Changing an antibody Fv at its interface with an oxidoreductase

The Fv covered a surface of the target oxidoreductase built mostly from beta strands, with an exposed tryptophan, several charged side chains, and loops at the margins. All structures and outcomes here were computed, and none was measured.

Target: MPEIKIAEELSGQHIGREIQFPWKFPRSAVEANVWGELREVHHDAGDEIVVWLASLSEDMGGEKSEFVVRRGTKVTVV

Starting Fv: VH: EVQLVESGGGLVQPKGSLKLSCAASGFTFSDYFMNWVRQAPGKGLEWVARILPKANGYATYYADSVKDRFTISRDDSQSMLYLQMNNLKTEDTAMYYCVRTGLGSKFVSIPIDEHYWGQGTLVTVSA VL: DIQMTQSTSSLSASLGDRVTISCRASQDIVDFLNWYQQKPDGTVKVLIYYASKLASGVPSRFSGSGSGTDYSLTISNLEQEDIATYFCQQDLGHRPTFGGGTKLEIK

The predicted pose of the binder on its target:
Amino acid sequence: MPEIKIAEELSGQHIGREIQFPWKFPRSAVEANVWGELREVHHDAGDEIVVWLASLSEDMGGEKSEFVVRRGTKVTVV
Amino acid sequence: EVQLVESGGGLVQPKGSLKLSCAASGFTFSDYFMNWVRQAPGKGLEWVARILPKANGYATYYADSVKDRFTISRDDSQSMLYLQMNNLKTEDTAMYYCVRTGLGSKFVSIPIDEHYWGQGTLVTVSA
Amino acid sequence: DIQMTQSTSSLSASLGDRVTISCRASQDIVDFLNWYQQKPDGTVKVLIYYASKLASGVPSRFSGSGSGTDYSLTISNLEQEDIATYFCQQDLGHRPTFGGGTKLEIK
């Protein structure tokens, strides 16, 4: 069953897991489902968490993409 | 215009086999998650199986009720979705729908998009 | 699997009414919730996706709302063509499931 976490709960235990979350691009307002393998997560004292995801596609060679999410953002560990 | 046309339904005896087809047009078939959904007479909708695009390794998922008996597959060059059904049971009697759901992607972000349904093909499993 | 419950299996209303159909998930589904209309002839189409987005060609009298585990479909100004069975469906992860359906009749 999919597990729902909030972004600040992501840790080293979730590295390598498939995660998903809804995303809205700031300028275009395009709504998307972000779907990838968690490669890095950065926490600090602020209210933003930085996640780096790699595509689950074998075509992309493991290249990471960065997403900056706020505390409380729901993330699904698949 | 998106079109999904199912075929291959019919009457079959228990423990028999049947292969369903779905011809897709009006979109880039190879980019989408594809599914089979069924509806027993007078009952609700039940998801059966899903297959992901080549970019996602053609990963497959099955409902527990059909696992190990049904096989979903696709032929991207012909824009065809298939469902091979083996060891059929009377409870498999249903209208079977081909359903396009999610866009697969080489990238991590995928636009949220609406689902499309075919008209269905009837499978009757009866002694 | 995630269980989807539509507590009302049948609903009767008058033309012009506003009708609300409810759907509850056994866990948070993060707005990955669709509403489908199945006409009496068996044809199925999506009305609402991602909890609240109106699908192409669907009249604006249809709307979706809710979050977490609780979702609703609202039909305003009910018309004769709205006679159908309405299903909610979650698509979180890789194993979608449907509610049991709500049959809408016009009295």
């Amino acid at each position: 069953m999919p597990e729902i976490k909030i972004a600040e709960e992501l840790s080293g235990q979730h590295i390598g897991r498939e995660i998903q979350f809804p995303w809205k691009f700031p300028r275009s307002a395009v709504e998307a489902n972000v779907w990838g393998e968690l490669r890095e997560v950065h926490h600090d004292a602020g209210d933003e968490i930085v996640v780096w995801l790699a595509s689950l596609s074998e075509d992309m060679g493991g290249e990471k993409s960065e997403f900056v999410v706020r505390r409380g953002t729901k993330v699904t560990v698949v | 215009e998106v079109q999904l046309v199912e075929s291959g339904g019919g009457l079959v005896q228990p423990k028999g086999s049947l292969k369903l087809s779905c011809a897709a047009s009006g979109f880039t078939f190879s980019d989408y998650f594809m599914n089979w959904v069924r509806q027993a007479p007078g009952k609700g909708l039940e998801w059966v199986a899903r297959i992901l695009p080549k970019a996602n390794g053609y990963a497959t998922y099955y409902a527990d009720s059909v696992k190990d008996r049904f096989t979903i597959s696709r032929d991207d060059s012909q824009s065809m979705l298939y469902l091979q059904m083996n060891n059929l049971k009377t409870e498999d009697t249903a209208m079977y729908y081909c359903v396009r759901t999610g866009l697969g992607s080489k990238f991590v972000s995928i636009p949220i998009d609406e689902h499309y349904w075919g008209q269905g093909t009837l499978v009757t499993v009866s002694a | 699997d995630i269980q989807m419950t539509q507590s009302t299996s049948s609903l009767s209303a008058s033309l012009g009414d506003r009708v609300t159909i409810s759907c509850r998930a056994s866990q948070d589904i993060v707005d990955f919730l669709n509403w489908y209309q199945q006409k009496p002839d068996g044809t199925v189409k999506v009305l609402i996706y991602y909890a609240s987005k109106l699908a192409s060609g669907v009249p604006s009298r249809f709307s979706g709302s809710g979050s977490g585990t609780d979702y609703s479909l609202t039909i305003s100004n009910l018309e004769q063509e709205d006679i159908a069975t309405y299903f909610c469906q979650q698509d979180l992860g890789h194993r979608p499931t449907f509610g049991g359906g709500t049959k809408l009749e016009i009295k």

Numbering runs sequentially along each chain and follows no antibody scheme. Binder residues carry a VH or VL label, and unlabelled residues are the target's. Each mutant was compared with the parent sequence, meaning the best design up to then.

The first mutant combined VH F33L with VL Y50N/L92Y. VH F33 had rested on W35, VL L92 lay against T76, and VL Y50 grazed P22 and E31. Predicted binding was weaker, and the changes were dropped. No reliable pose emerged to show which was responsible.

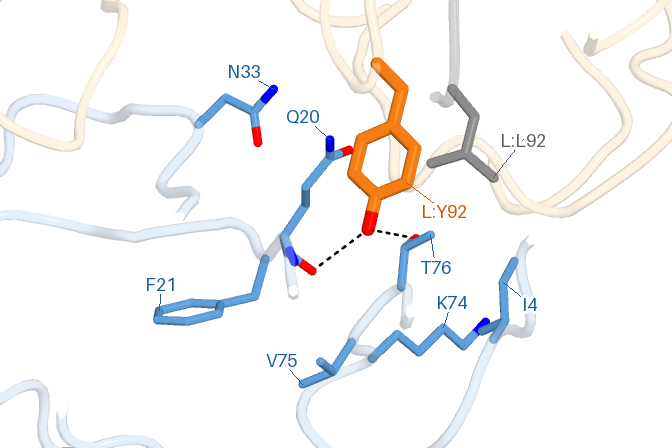
VL L92Y is shown near target Q20, K74 and T76, with the old side chain gray, the new one orange and target residues blue. Throughout, dashed lines are the polar contacts of just the one model drawn; the discussion ignores those that don't recur across predictions.

In VH L52F/V108L/I112M, the old leucine contacted W35, the valine skimmed N33 through W35, and the isoleucine had no consistent partner. Predicted affinity held level, so the parent sequence stayed. VH F52 still met W35, and VH L108 settled against F25, A32 and V34, reaching a hydrophobic patch without a net benefit.

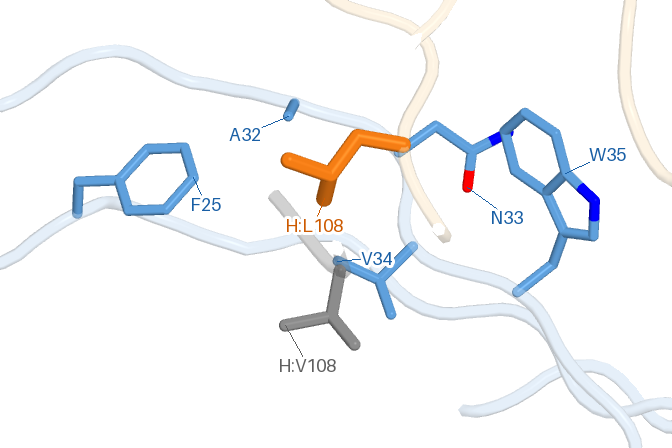
VH V108L is shown by target F25, A32 and V34, with the old binder overlaid on the new pose.

Next, VH L52Y and VL V30R replaced residues lying against W35 and against I4 and K74, respectively. Predicted binding was much the same, and neither was kept. The tyrosine stayed on W35, while the arginine met P22 and hydrogen-bonded to T76 and the K74 backbone. Losses elsewhere, including the VL K53 salt bridge to E31, may have offset this.

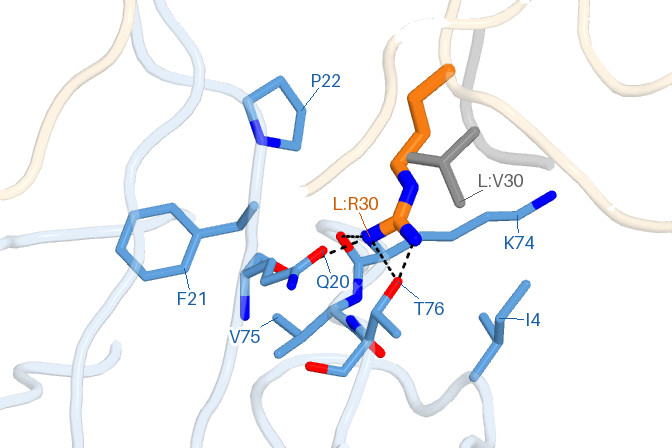
VL V30R appears among target I4, P22, K74 and T76.

VL H94R changed a histidine that hydrogen-bonded to E18 and leaned on W35. Predicted affinity hardly moved, and the histidine stayed. Arginine formed a salt bridge with E18 and still touched W35, so it probably filled a similar role.

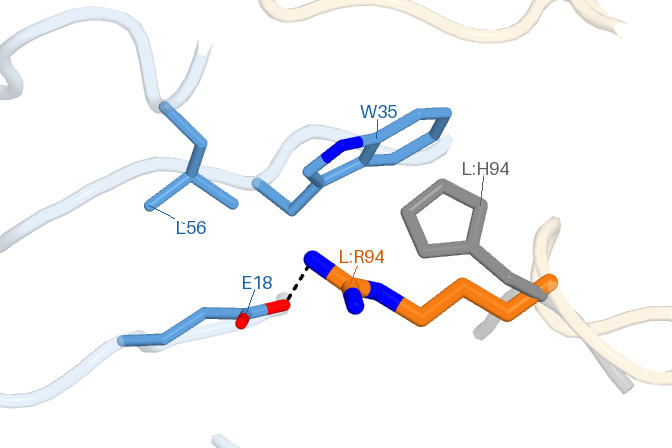
VL H94R is drawn with target E18 and W35, the old binder superimposed on the new pose.

VH N56I/K106R/S109G altered an asparagine on W35, a lysine on M60 and a serine just reaching A32 and N33. With predicted binding essentially unchanged, the parent sequence stood. The isoleucine only brushed W35, while the arginine and glycine kept their predecessors' contacts, suggesting some tolerance here.

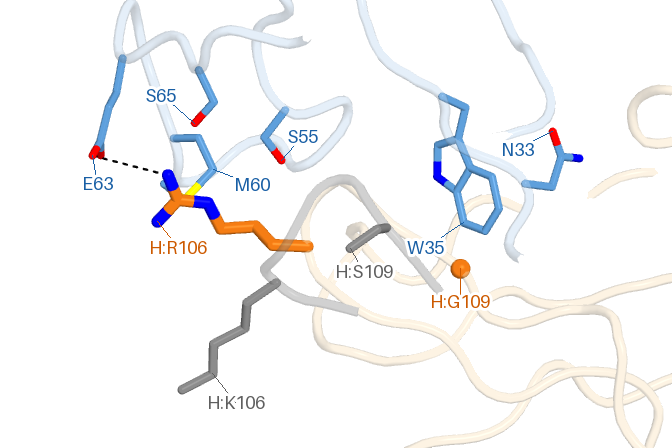
VH K106R/S109G is shown with target N33, W35 and M60, the old binder overlaid on the new pose.

VH I110P replaced a CDR-H3 residue in marginal contact with A32. Predicted affinity fell, and the change was discarded. The complex could not be placed with confidence. Proline restricts the backbone and lacks an amide hydrogen, so it may have disturbed the loop's shape.

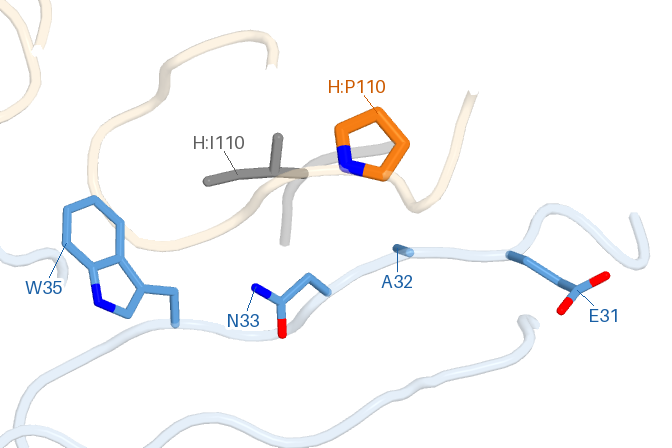
VH I110P is shown by target E31, A32 and N33, with the mutant placed on the earlier pose.

Another mutant joined VH P111H to VL V30Y/K53H. The proline had grazed E31 and A32, the valine sat against I4 and K74, and the lysine paired with E31. This gave weaker predicted binding and was set aside. Losing the salt bridge or crowding the valine's site could have contributed, but no dependable pose was available to check.

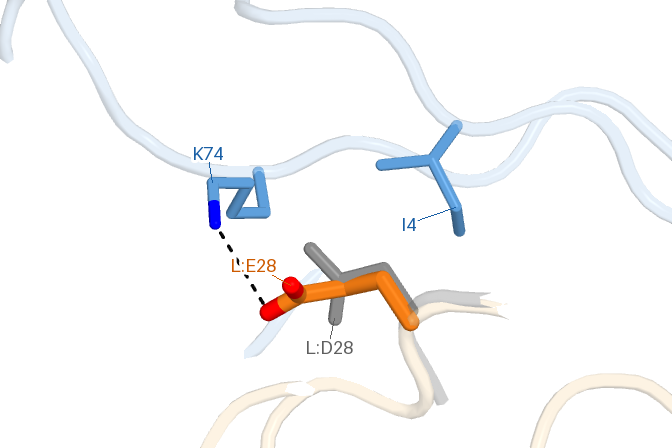
VL D28E is drawn with target I4 and K74.

Made just before that triple mutant, VL D28E lengthened an aspartate that lay against K74 and formed a salt bridge with it. Predicted affinity was about equal, and aspartate was retained. Glutamate preserved the bridge and reached I4, so either acid seemed to serve.

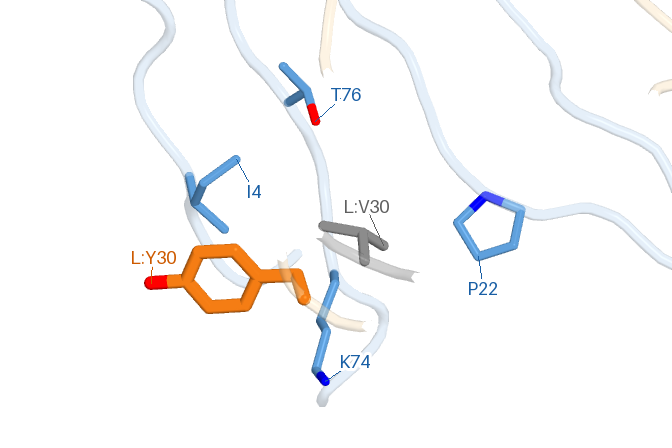
VL V30Y, from the triple mutant, appears with target I4, P22, K74 and T76.

VH P111I changed only the proline at the fringe of E31 and A32. Predicted affinity rose, and this became the parent sequence. VH I111 nestled against both residues and made a main-chain hydrogen bond with the backbone of E31, while VH V108 closed onto V34. Restoring the amide hydrogen that proline lacks probably let CDR-H3 pair further along the target strand.

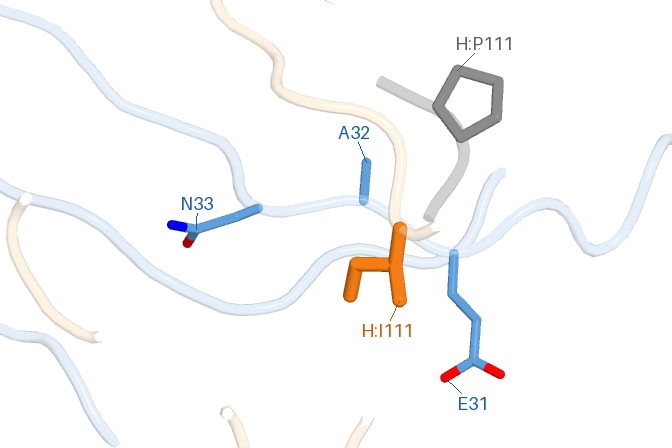
VH P111I is shown beside target E31, A32 and N33, with the old binder overlaid on the new pose.

VH L52H/N56P/I111R exchanged two residues on W35 and the new isoleucine on E31 and A32. Predicted binding stayed level, leaving the parent sequence in place. Histidine and proline both contacted W35. Arginine kept the backbone bond to E31 and added a salt bridge to it, hinting that the main chain mattered more here than the side chain.

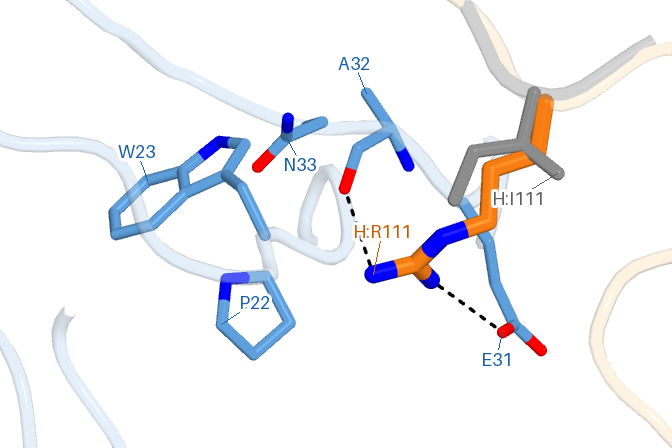
VH I111R is drawn with target P22, E31 and A32.

In VH A55V/N56R/V108F, the alanine had skimmed S55 and S57, the asparagine rested on W35, and the valine lay on A32 and V34. Predicted binding was stronger, and all three were carried forward. VH V55 and VH R56 kept similar contacts, VH F108 extended to F25, and VH K106 gained a salt bridge with E63. Better filling of the hydrophobic patch was a plausible cause, though the phenylalanine was never tested alone and leucine had reached the same residues without a gain.

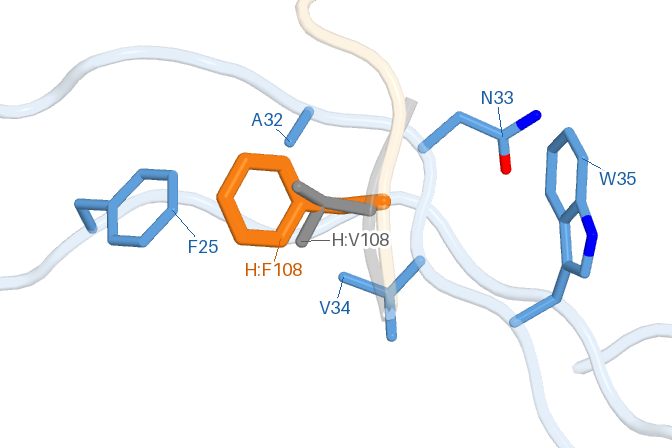
VH V108F appears against target F25, A32 and V34.

VH K106P removed the lysine that touched S55 and M60 and paired with E63. There was little difference in predicted affinity, and lysine remained. Proline held only M60, while VH R56 gained a hydrogen bond to the W35 backbone. Either that compensated or the salt bridge was worth little.

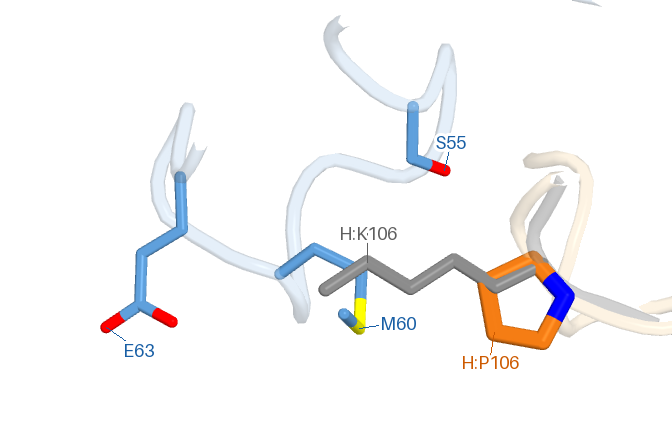
VH K106P is shown with target S55, M60 and E63.

VH F107N came with VL G93E. The phenylalanine had lain among L53, A54, S55, S65 and F67, its backbone bonded to that of W35, and the glycine's backbone bonded to Q20. Predicted affinity fell, so neither was adopted. Asparagine kept the backbone pairing and the F67 contact and added hydrogen bonds, but lost L53 through S55. The glutamate met P2, and VL H94 let go of E18. Polar bonds probably substituted poorly for a buried ring, although the VL change may have shared the blame.

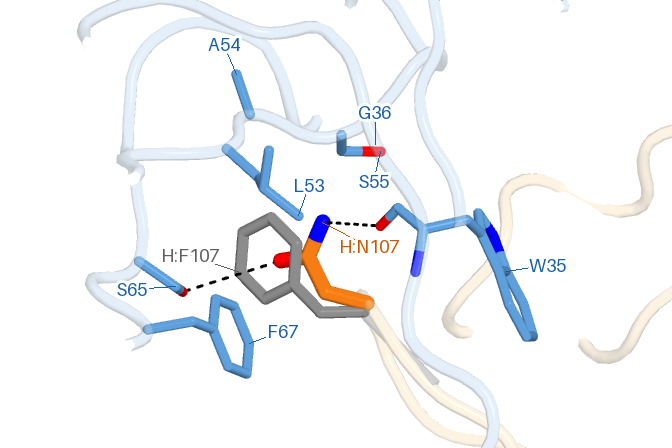
VH F107N is drawn among target W35, L53, S65 and F67.

VH G57S/G104S was paired with VL F32Q. VH G57 had just reached S57, VH G104 had no stable contact, and VL F32 leaned on N33. Stronger predicted binding made this the parent sequence. VH S57 pressed against the target's S57 and hydrogen-bonded to its backbone, VH S104 remained free, and VL Q32 only brushed Q20 and N33. VH F108 also gained W23 and F67. The new bond or this closer seating may have helped, even as the E63 salt bridge disappeared.

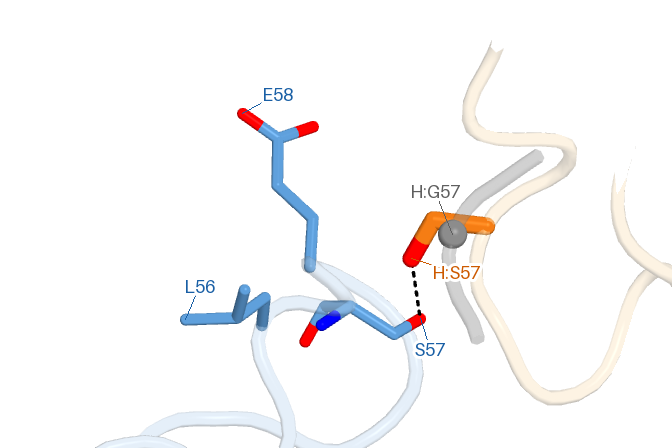
VH G57S appears beside target L56, S57 and E58.

VH F33E/S105T changed a phenylalanine that by then only grazed W35 and a serine with no regular partner. Predicted affinity rose, and both were kept. Neither new residue contacted the target steadily, so the contacts did not explain the gain.

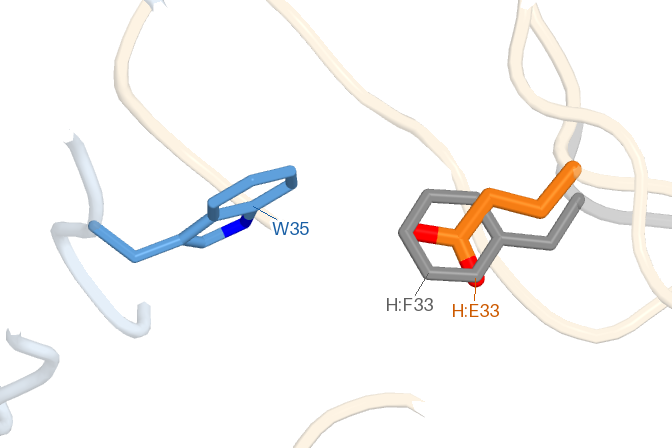
VH F33E is shown with target W35.

That mutant was the best overall, with far stronger predicted binding than the starting Fv. It carried VH F33E/A55V/N56R/G57S/G104S/S105T/V108F/P111I and VL F32Q.

Final Fv: VH: EVQLVESGGGLVQPKGSLKLSCAASGFTFSDYEMNWVRQAPGKGLEWVARILPKVRSYATYYADSVKDRFTISRDDSQSMLYLQMNNLKTEDTAMYYCVRTGLSTKFFSIIIDEHYWGQGTLVTVSA VL: DIQMTQSTSSLSASLGDRVTISCRASQDIVDQLNWYQQKPDGTVKVLIYYASKLASGVPSRFSGSGSGTDYSLTISNLEQEDIATYFCQQDLGHRPTFGGGTKLEIK

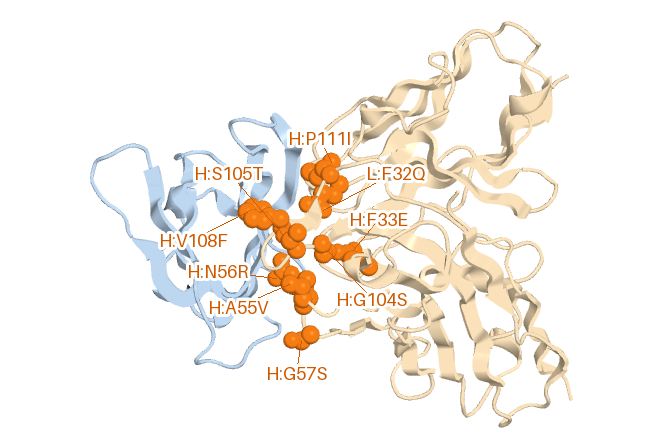
The whole final complex is shown with the target pale blue, the binder pale orange and side chains differing from the start as orange spheres.

Overall, the predictions favored a CDR-H3 running along the target strand, with VH F107, VH S109 and VH I111 bonded backbone to backbone with W35, N33 and E31. Replacing proline at VH 111 was the only gain traced to a single change, and arginine also appeared acceptable there. Aromatic side chains suited VH 107, facing L53 and F67, and VH 108, facing F25 and V34, though that evidence came from combined changes. In CDR-H2, VH L52 and VH R56 covered W35 from tolerant positions, and a small polar VH S57 reached the neighboring loop.

On the VL side, the favored design kept an acid at VL 28 for K74, lysine at VL 53 for E31, a hydrogen-bond donor at VL 94 for E18, and aliphatic residues at VL 30 and VL 92. The predictions argued against proline at VH 110 or VH 111 and, less certainly, a small polar residue at VH 107. Extra salt bridges were no dependable route to higher predicted affinity.